Designing a minibinder for an SCP2 domain-containing protein

How can a small helical protein cover a greasy surface while accommodating the charged side chains and exposed backbone around it? That is the problem posed by this site on an SCP2 domain-containing protein from Betaproteobacteria. Every structure and binding outcome here is a computational prediction, not a measurement.

Target sequence: MKKTTTKKVAGEETGVPAQLKALFRSFSKLAEQAGEGRPLLRGLRVAHDPTADRFVVVHAGSRVEFVLTITGDSATRHAEVECRAMDTAGATEASPIASFQFDERGVITESTVSELANEKVDITSGAWSVVAAVLWKNMHAQV

Starting binder: QRERERKRELSKAFDKAFRFFFKIYKKIKENIDENDSESEEIIDLLEEYLDILFELFRELLKQ

Computed backbone of the complex, before any changes:
Amino acid sequence: MKKTTTKKVAGEETGVPAQLKALFRSFSKLAEQAGEGRPLLRGLRVAHDPTADRFVVVHAGSRVEFVLTITGDSATRHAEVECRAMDTAGATEASPIASFQFDERGVITESTVSELANEKVDITSGAWSVVAAVLWKNMHAQV
Amino acid sequence: QRERERKRELSKAFDKAFRFFFKIYKKIKENIDENDSESEEIIDLLEEYLDILFELFRELLKQ
């Protein structure tokens, strides 16, 4: 076993993977703020899981899990986020209701919801747009 | 039975309306002039319309 894993001791994570995780956390914080002082998504809450790269958005009885996966090699490194409907017991659907990818600048480069292309996950307007679209997809998927 | 078919038809109409207003909302937000109070009023109206669509669709799902 090489000592490479010990060189990446907690707190020494740097580069694009660390930046992508920071962007995801910024996104979750902005999503939590989405309901403040505005009518759209009023009462939205976010439940964080600090031991996993995920959070759960709760709005009007709907629960949607957002899970981060960092993928690609050093030349193609990006974040992939899968959004899954969640029931009251915490179980998630096998198929995501939406998914999107963002790069190291926080820009959405690919999305199953085409209206999300070019949104930035680390600014308020982008985070709101993503959450609104995903919650809409979740409600529509229940039909 | 017939209620489910009606729900599917209404759901498609709601989806079209949401996507239409959502595109307008994003376009205006991307081009908003911070010194233009009329644009801010339009943004507020669009957010209200989207919120109404959420509520109406949620009520549809309860049926």

The binder lays two helices against a target helix bearing W136, M139 and H140. Its first helix also reaches target E115 and E119, and its second meets the loop from R38 to R42. Mutations are always in the binder, and each variant is compared with the template, the best design so far.

Which direction does the affinity for the target move with S11A/K26R? Prediction: upward. Alanine 11, in the first helix, gives up serine's hydrogen bond to target H140 but still touches V143. Arginine 26 keeps lysine's salt bridge to target E119 and hydrogen bond to the E115 backbone. The contacts do not explain the gain, but both mutations enter the template.

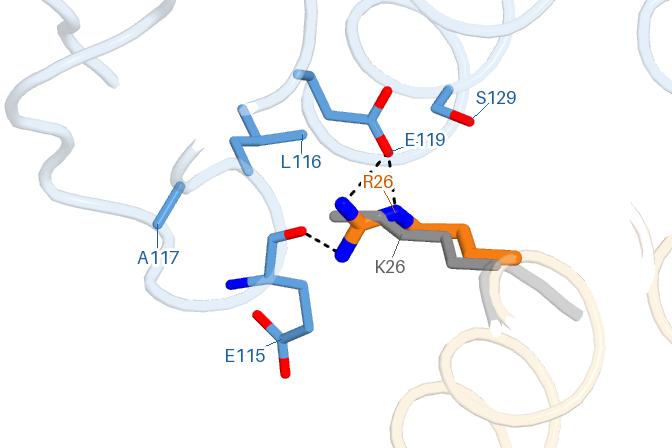
K26R beside target E115 and E119, with the old side chain gray, the new one orange and target residues blue. Here and below, any dashes link polar atoms that lie close in one sampled model; the text goes by what most predictions agree on, which may be fewer bonds.

Could E47A/D51N give the binder a tighter hold on the target? Prediction: yes, a tighter hold. In the second helix, alanine 47 loses the salt bridge to target R38 but stays against L40. Position 51, which only grazed target P39 and L40, now rests on R42. Neutral residues may suit this partly greasy loop, although neither mutation is tested alone. Both are carried forward.

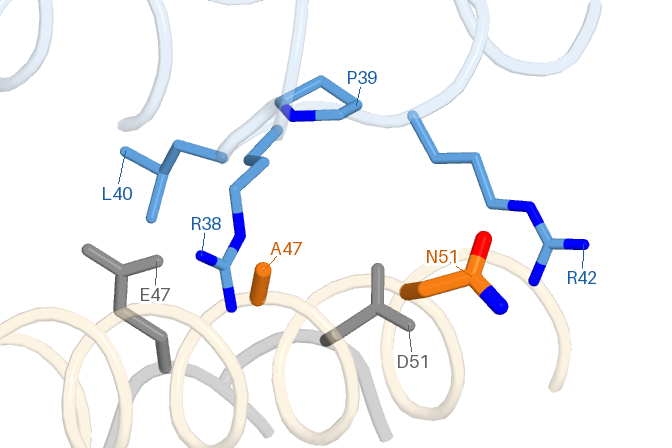
E47A and D51N beside target R38, P39, L40 and R42.

What is the expected affinity change for the D33S/F57V variant? Prediction: none to speak of. Serine in the binder's loop loses D33's hydrogen bonds to target T124 and S125. In the second helix, F57 spanned target W136, M139, H140 and V143, whereas the smaller valine reaches only M139. The contacts do not explain why these losses cost so little. The template stays.

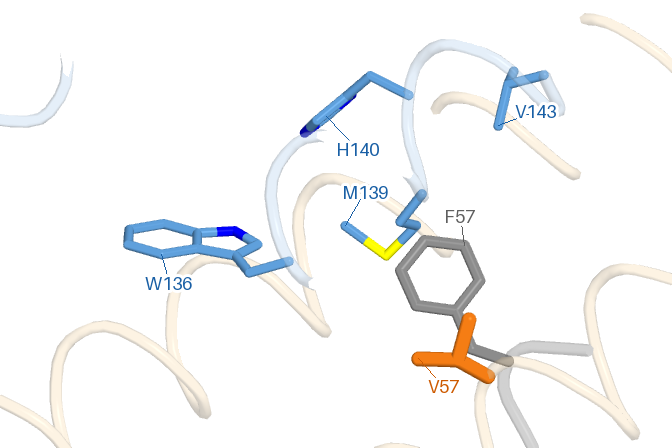
F57V near target W136, M139, H140 and V143.

Which way does affinity move with D33E/F57M? Prediction: upward. Glutamate 33 also loses the loop's contacts, while methionine 57 retains target W136, M139 and H140. Its flexible, nonpolar chain may fit here better than a rigid ring, though the credit cannot be separated from D33E. This variant becomes the template.

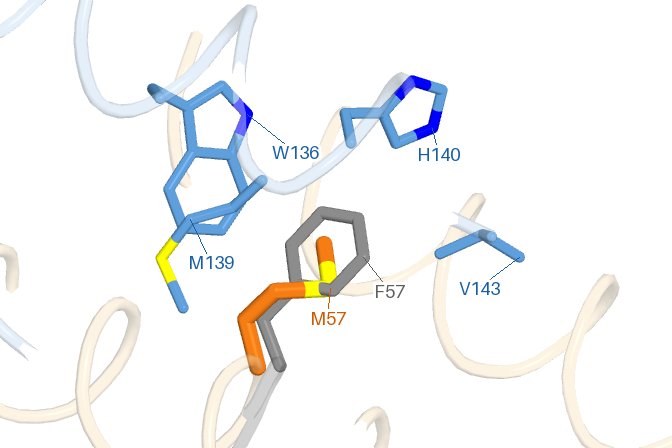
F57M near target W136, M139, H140 and V143.

Could E55D/R58E tighten the hold? Prediction: no, the hold stays similar. Position 55 in the second helix, previously without a steady partner, forms a salt bridge with target R42. Position 58 lies against target A60 with either charge. An exposed ion pair may gain little over contact with water, and the template is unchanged.

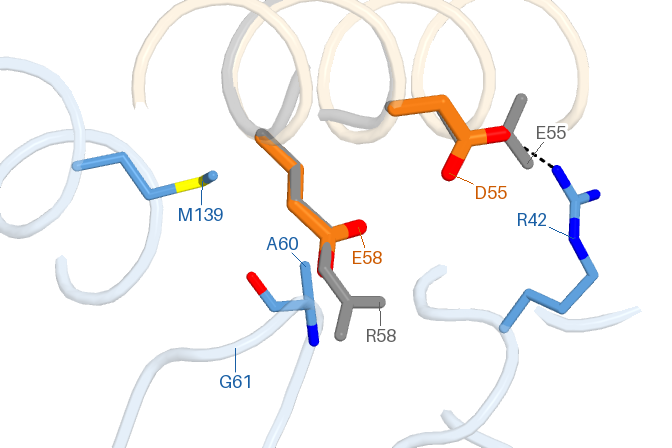
E55D and R58E near target R42 and A60.

What affinity change is expected for N51A/L61M? Prediction: a decrease. In the current template, N51 hydrogen-bonds to the backbone of target P39, L40 and R42. Alanine touches the loop but has no amide to make those bonds, a plausible cost. Methionine 61, late in the second helix, keeps target M139 and Q142 but loses V143. Neither mutation is kept.

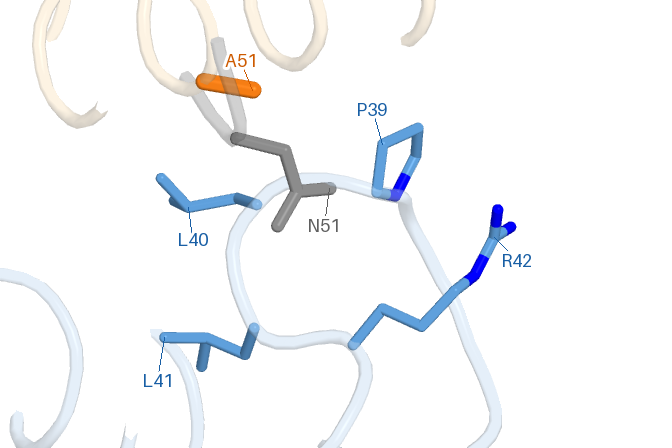
N51A beside the target loop from P39 to R42.

Which direction does affinity take with A13E/R58E? Prediction: it stays put. Position 13 in the first helix has no lasting target contact before or after. Glutamate 58 again replaces arginine against target A60, suggesting that charge matters little there. The template stands.

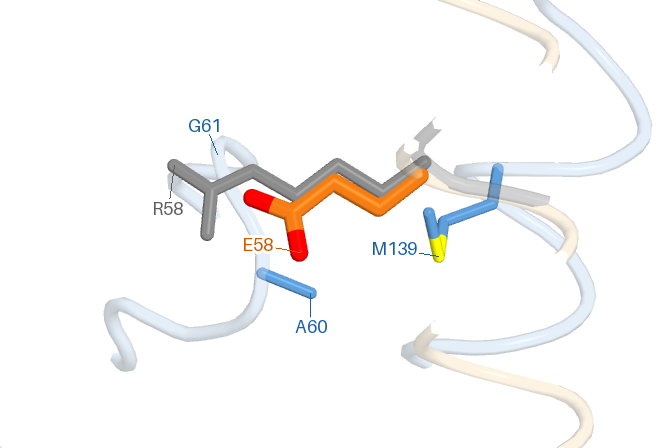
R58E near target A60, G61 and M139.

Could R19D/N51E give a firmer grip? Prediction: no, a looser one. R19 in the first helix only brushed target S114, and aspartate finds no partner. Glutamate 51 keeps a backbone hydrogen bond to target L40 but loses those to P39 and R42. Unlike an amide, a carboxylate cannot donate to backbone carbonyls, which may explain the decline. The variant is set aside.

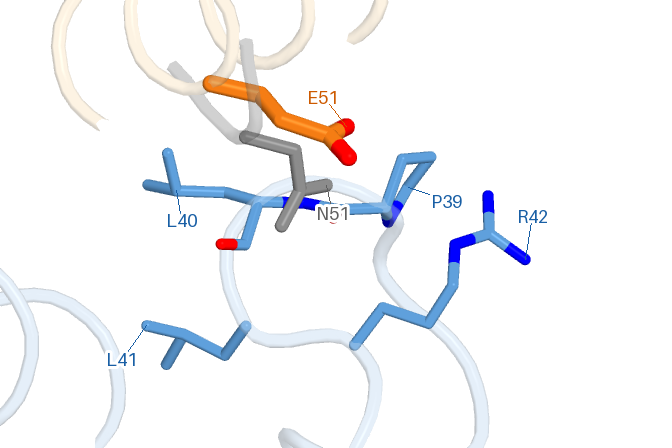
N51E beside target P39, L40, L41 and R42.

What is the expected affinity change for E9I/L61I? Prediction: none to speak of. Position 9 in the first helix stays clear of the target. Isoleucine 61 loses target V143 but preserves a nonpolar contact with M139 and Q142, which appears sufficient. The template remains.

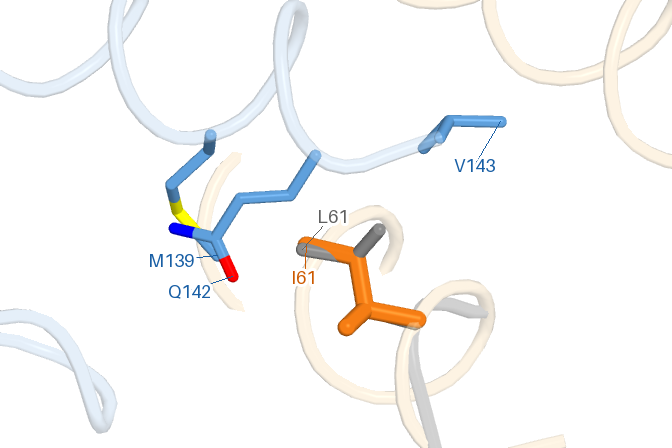
L61I near target M139, Q142 and V143.

Where does affinity go with F22Y/M57E? Prediction: sharply downward. The variant cannot be placed reliably on the target, so its contacts are unknown. In the template, F22 of the first helix covers target S129, A132 and A133. Tyrosine adds only a hydroxyl, whereas glutamate 57 would press a charge against target W136 and M139, making it the likelier cause. Both are dropped.

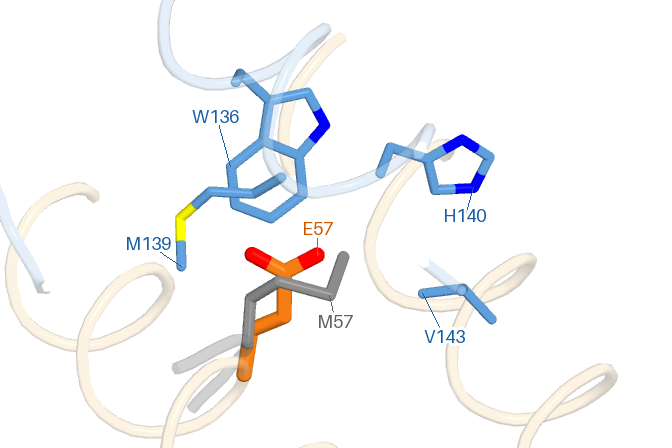
M57E near target W136, M139 and H140, with the variant laid onto the template's pose.

Could F22Y/K29M strengthen the hold? Prediction: no, it stays similar. Tyrosine 22 trades target A132 for E115 and hydrogen-bonds to the S129 backbone. Methionine 29, further along the first helix, touches target S125 as lysine did. The template stays, and tyrosine's acceptance here points to M57E as the trouble in the previous variant.

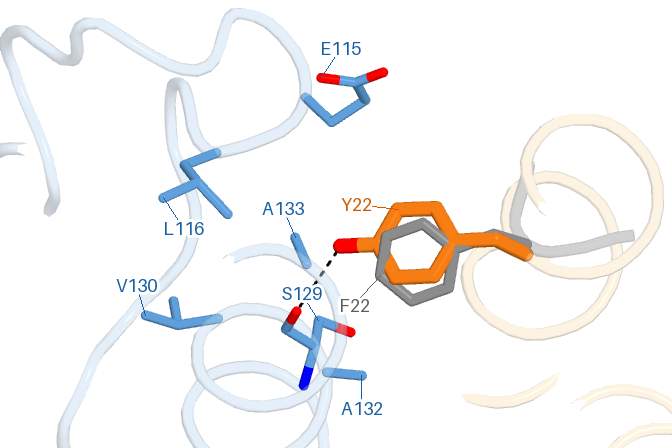
F22Y among target E115, S129, A132 and A133.

What change in affinity is expected for D15L/K29Q? Prediction: a large decrease. Leucine 15 in the first helix touches target W136 and H140 but loses aspartate's hydrogen bond to W136. Binder F14, L53 and M57 also lose that tryptophan, so the bond may help organize the surrounding packing. Glutamine 29 only skims target S125 and could share the blame. Neither is adopted.

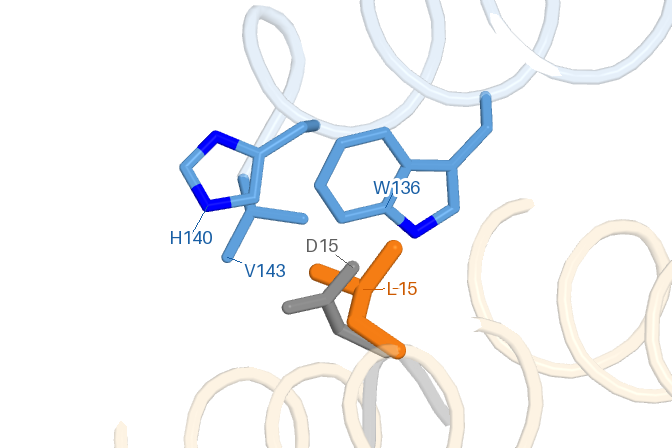
D15L near target W136, H140 and V143.

Which direction does affinity move with R26Y/R58L? Prediction: downward. Tyrosine 26 leans on target E119 but loses both the salt bridge and the hydrogen bond to the E115 backbone. Leucine 58 keeps target A60 and adds M139. Since position 58 has tolerated change, the loss of R26 beside this acidic loop is the likelier cost. The template is retained.

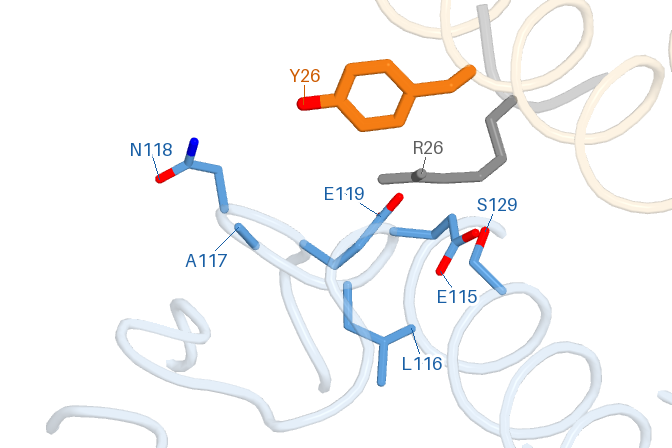
R26Y near target E115, E119 and S129.

Could F22L/R58I give a tighter hold? Prediction: no, a similar one. Leucine 22 keeps target S129 and reaches E115, leaving A132 and A133 to binder F18. Isoleucine 58 shifts from target A60 to M139. The neighboring ring may compensate for the smaller side chain at 22. Nothing is carried forward.

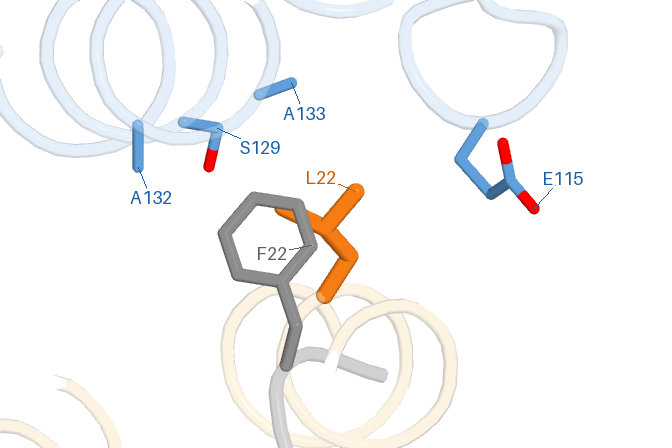
F22L among target E115, S129, A132 and A133.

What is the expected affinity change for Y25T/L61M? Prediction: a large decrease. Y25 in the first helix lay against target L40, which the short threonine no longer reaches. Methionine 61 retains only target V143, and binder R26 loses its salt bridge to E119. Both variants carrying L61M have fared poorly, so Y25T cannot be blamed alone. The template stays.

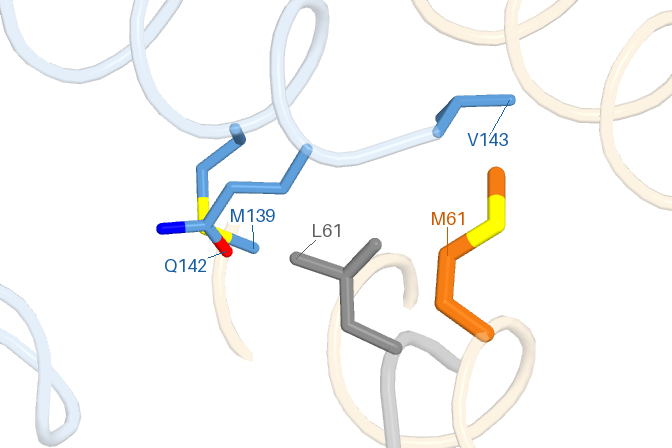
L61M near target M139, Q142 and V143.

Which way does affinity shift with N51Q/L61K? Prediction: downward. Glutamine 51 keeps an amide but only grazes the target loop, perhaps because its extra length misplaces the hydrogen-bonding groups. Lysine 61 hydrogen-bonds to target Q142 but abandons M139 and V143. Either loss could matter, and neither mutation is kept.

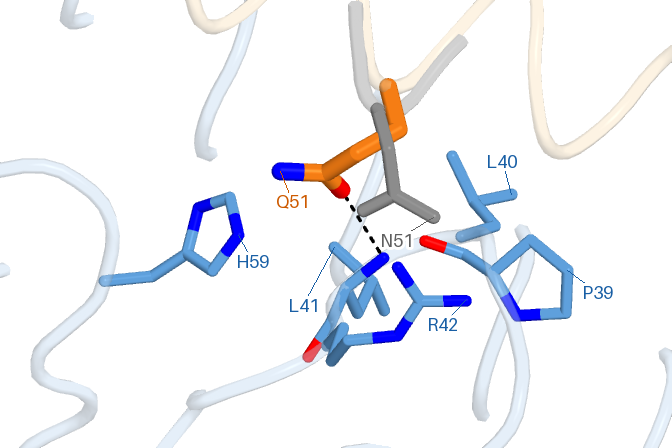
N51Q beside target P39 to R42 and H59.

Could R26M/E55D improve the grip? Prediction: no, it loosens. Methionine 26 touches target E119 and S129 but cannot replace arginine's salt bridge or backbone hydrogen bond. Aspartate 55 has no steady partner this time. As E55D was tolerated earlier, the result again suggests a need for positive charge at 26. The template holds.

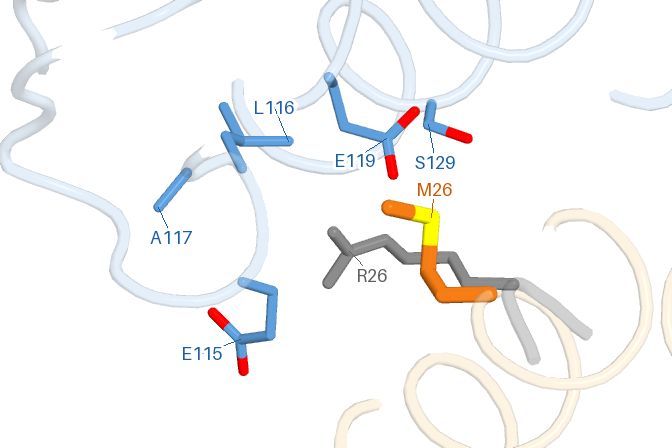
R26M near target E115, E119 and S129.

What affinity change is expected for F54R/L61T? Prediction: a large decrease. No dependable binding arrangement emerges. In the template, F54 of the second helix nestles among target L41, H59, L135, W136 and M139. Arginine would bring a charge into this largely nonpolar pocket, probably at a high cost, while threonine 61 offers less greasy surface than leucine. Both are discarded.

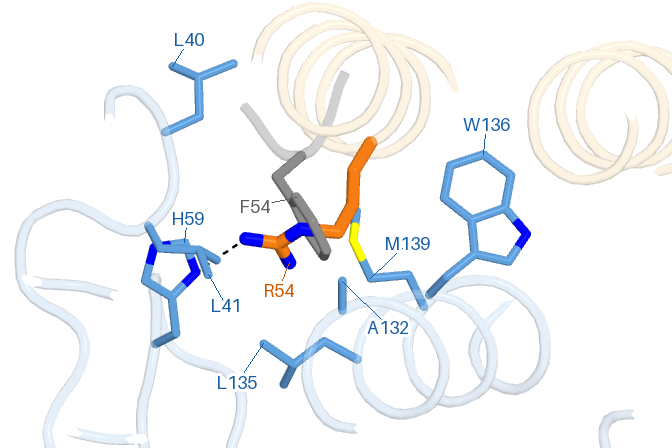
F54R near target L41, H59, L135, W136 and M139.

Which direction does affinity move with F21Y/L61I? Prediction: downward. F21 in the first helix had no steady target contact, and tyrosine just brushes target L40, which binder Y25 now loses. Isoleucine 61 repeats its earlier contacts with target M139 and Q142. It was tolerated then, so F21Y is the likelier cause, perhaps by disturbing its neighbors. The template is unchanged.

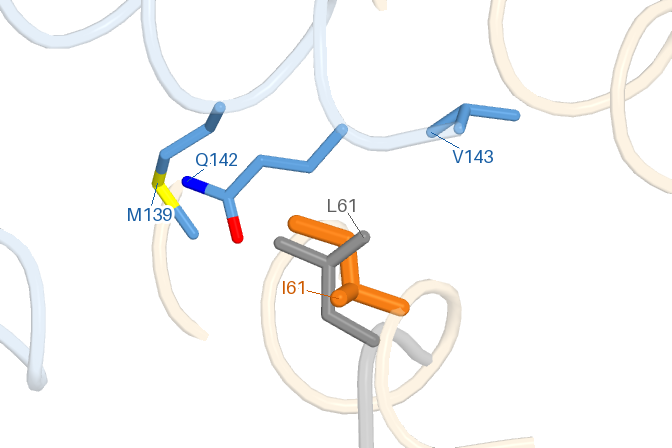
L61I beside target M139, Q142 and V143.

The best design overall carries S11A/K26R/D33E/E47A/D51N/F57M. It is predicted to bind far better than the starting binder, with a confidently modelled interface.

Final binder: QRERERKRELAKAFDKAFRFFFKIYRKIKENIEENDSESEEIIDLLAEYLNILFELMRELLKQ

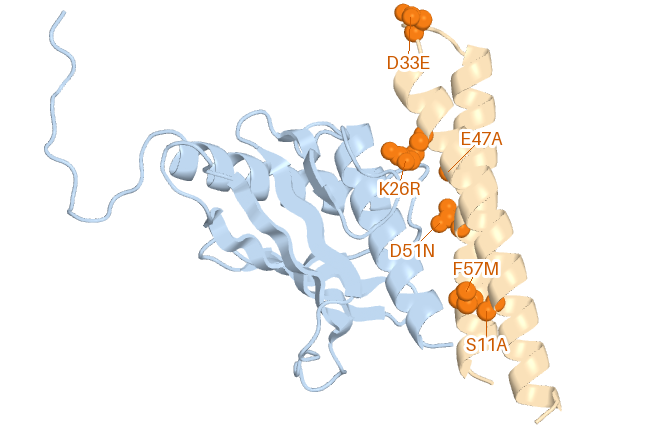
The final complex, with the target pale blue, the binder pale orange and side chains that differ from the start as orange spheres.

The predictions favor a nonpolar center around target W136 and M139, built from binder F14, F18, L53, F54 and M57, with leucine or isoleucine at 61. Binder position 22 accepts phenylalanine, tyrosine or leucine, and the favored design keeps Y25 against target L40.

Around that center, they favor well-placed polar groups on the binder: aspartate 15 bonding to target W136, arginine 26 meeting target E115 and E119, and asparagine 51 bonding to the backbone of the target's P39 to R42 loop. Binder D44 and E48 pair with target R38 and R42, though neither is varied. Positions 9, 13, 55 and 58 appear permissive.

With the caution that mutations come in pairs, the predictions advise against charge at binder positions 54 and 57, against shrinking Y25 or adding a hydroxyl to F21, and against trading the polar bonds at 15, 26 and 51 for packing alone.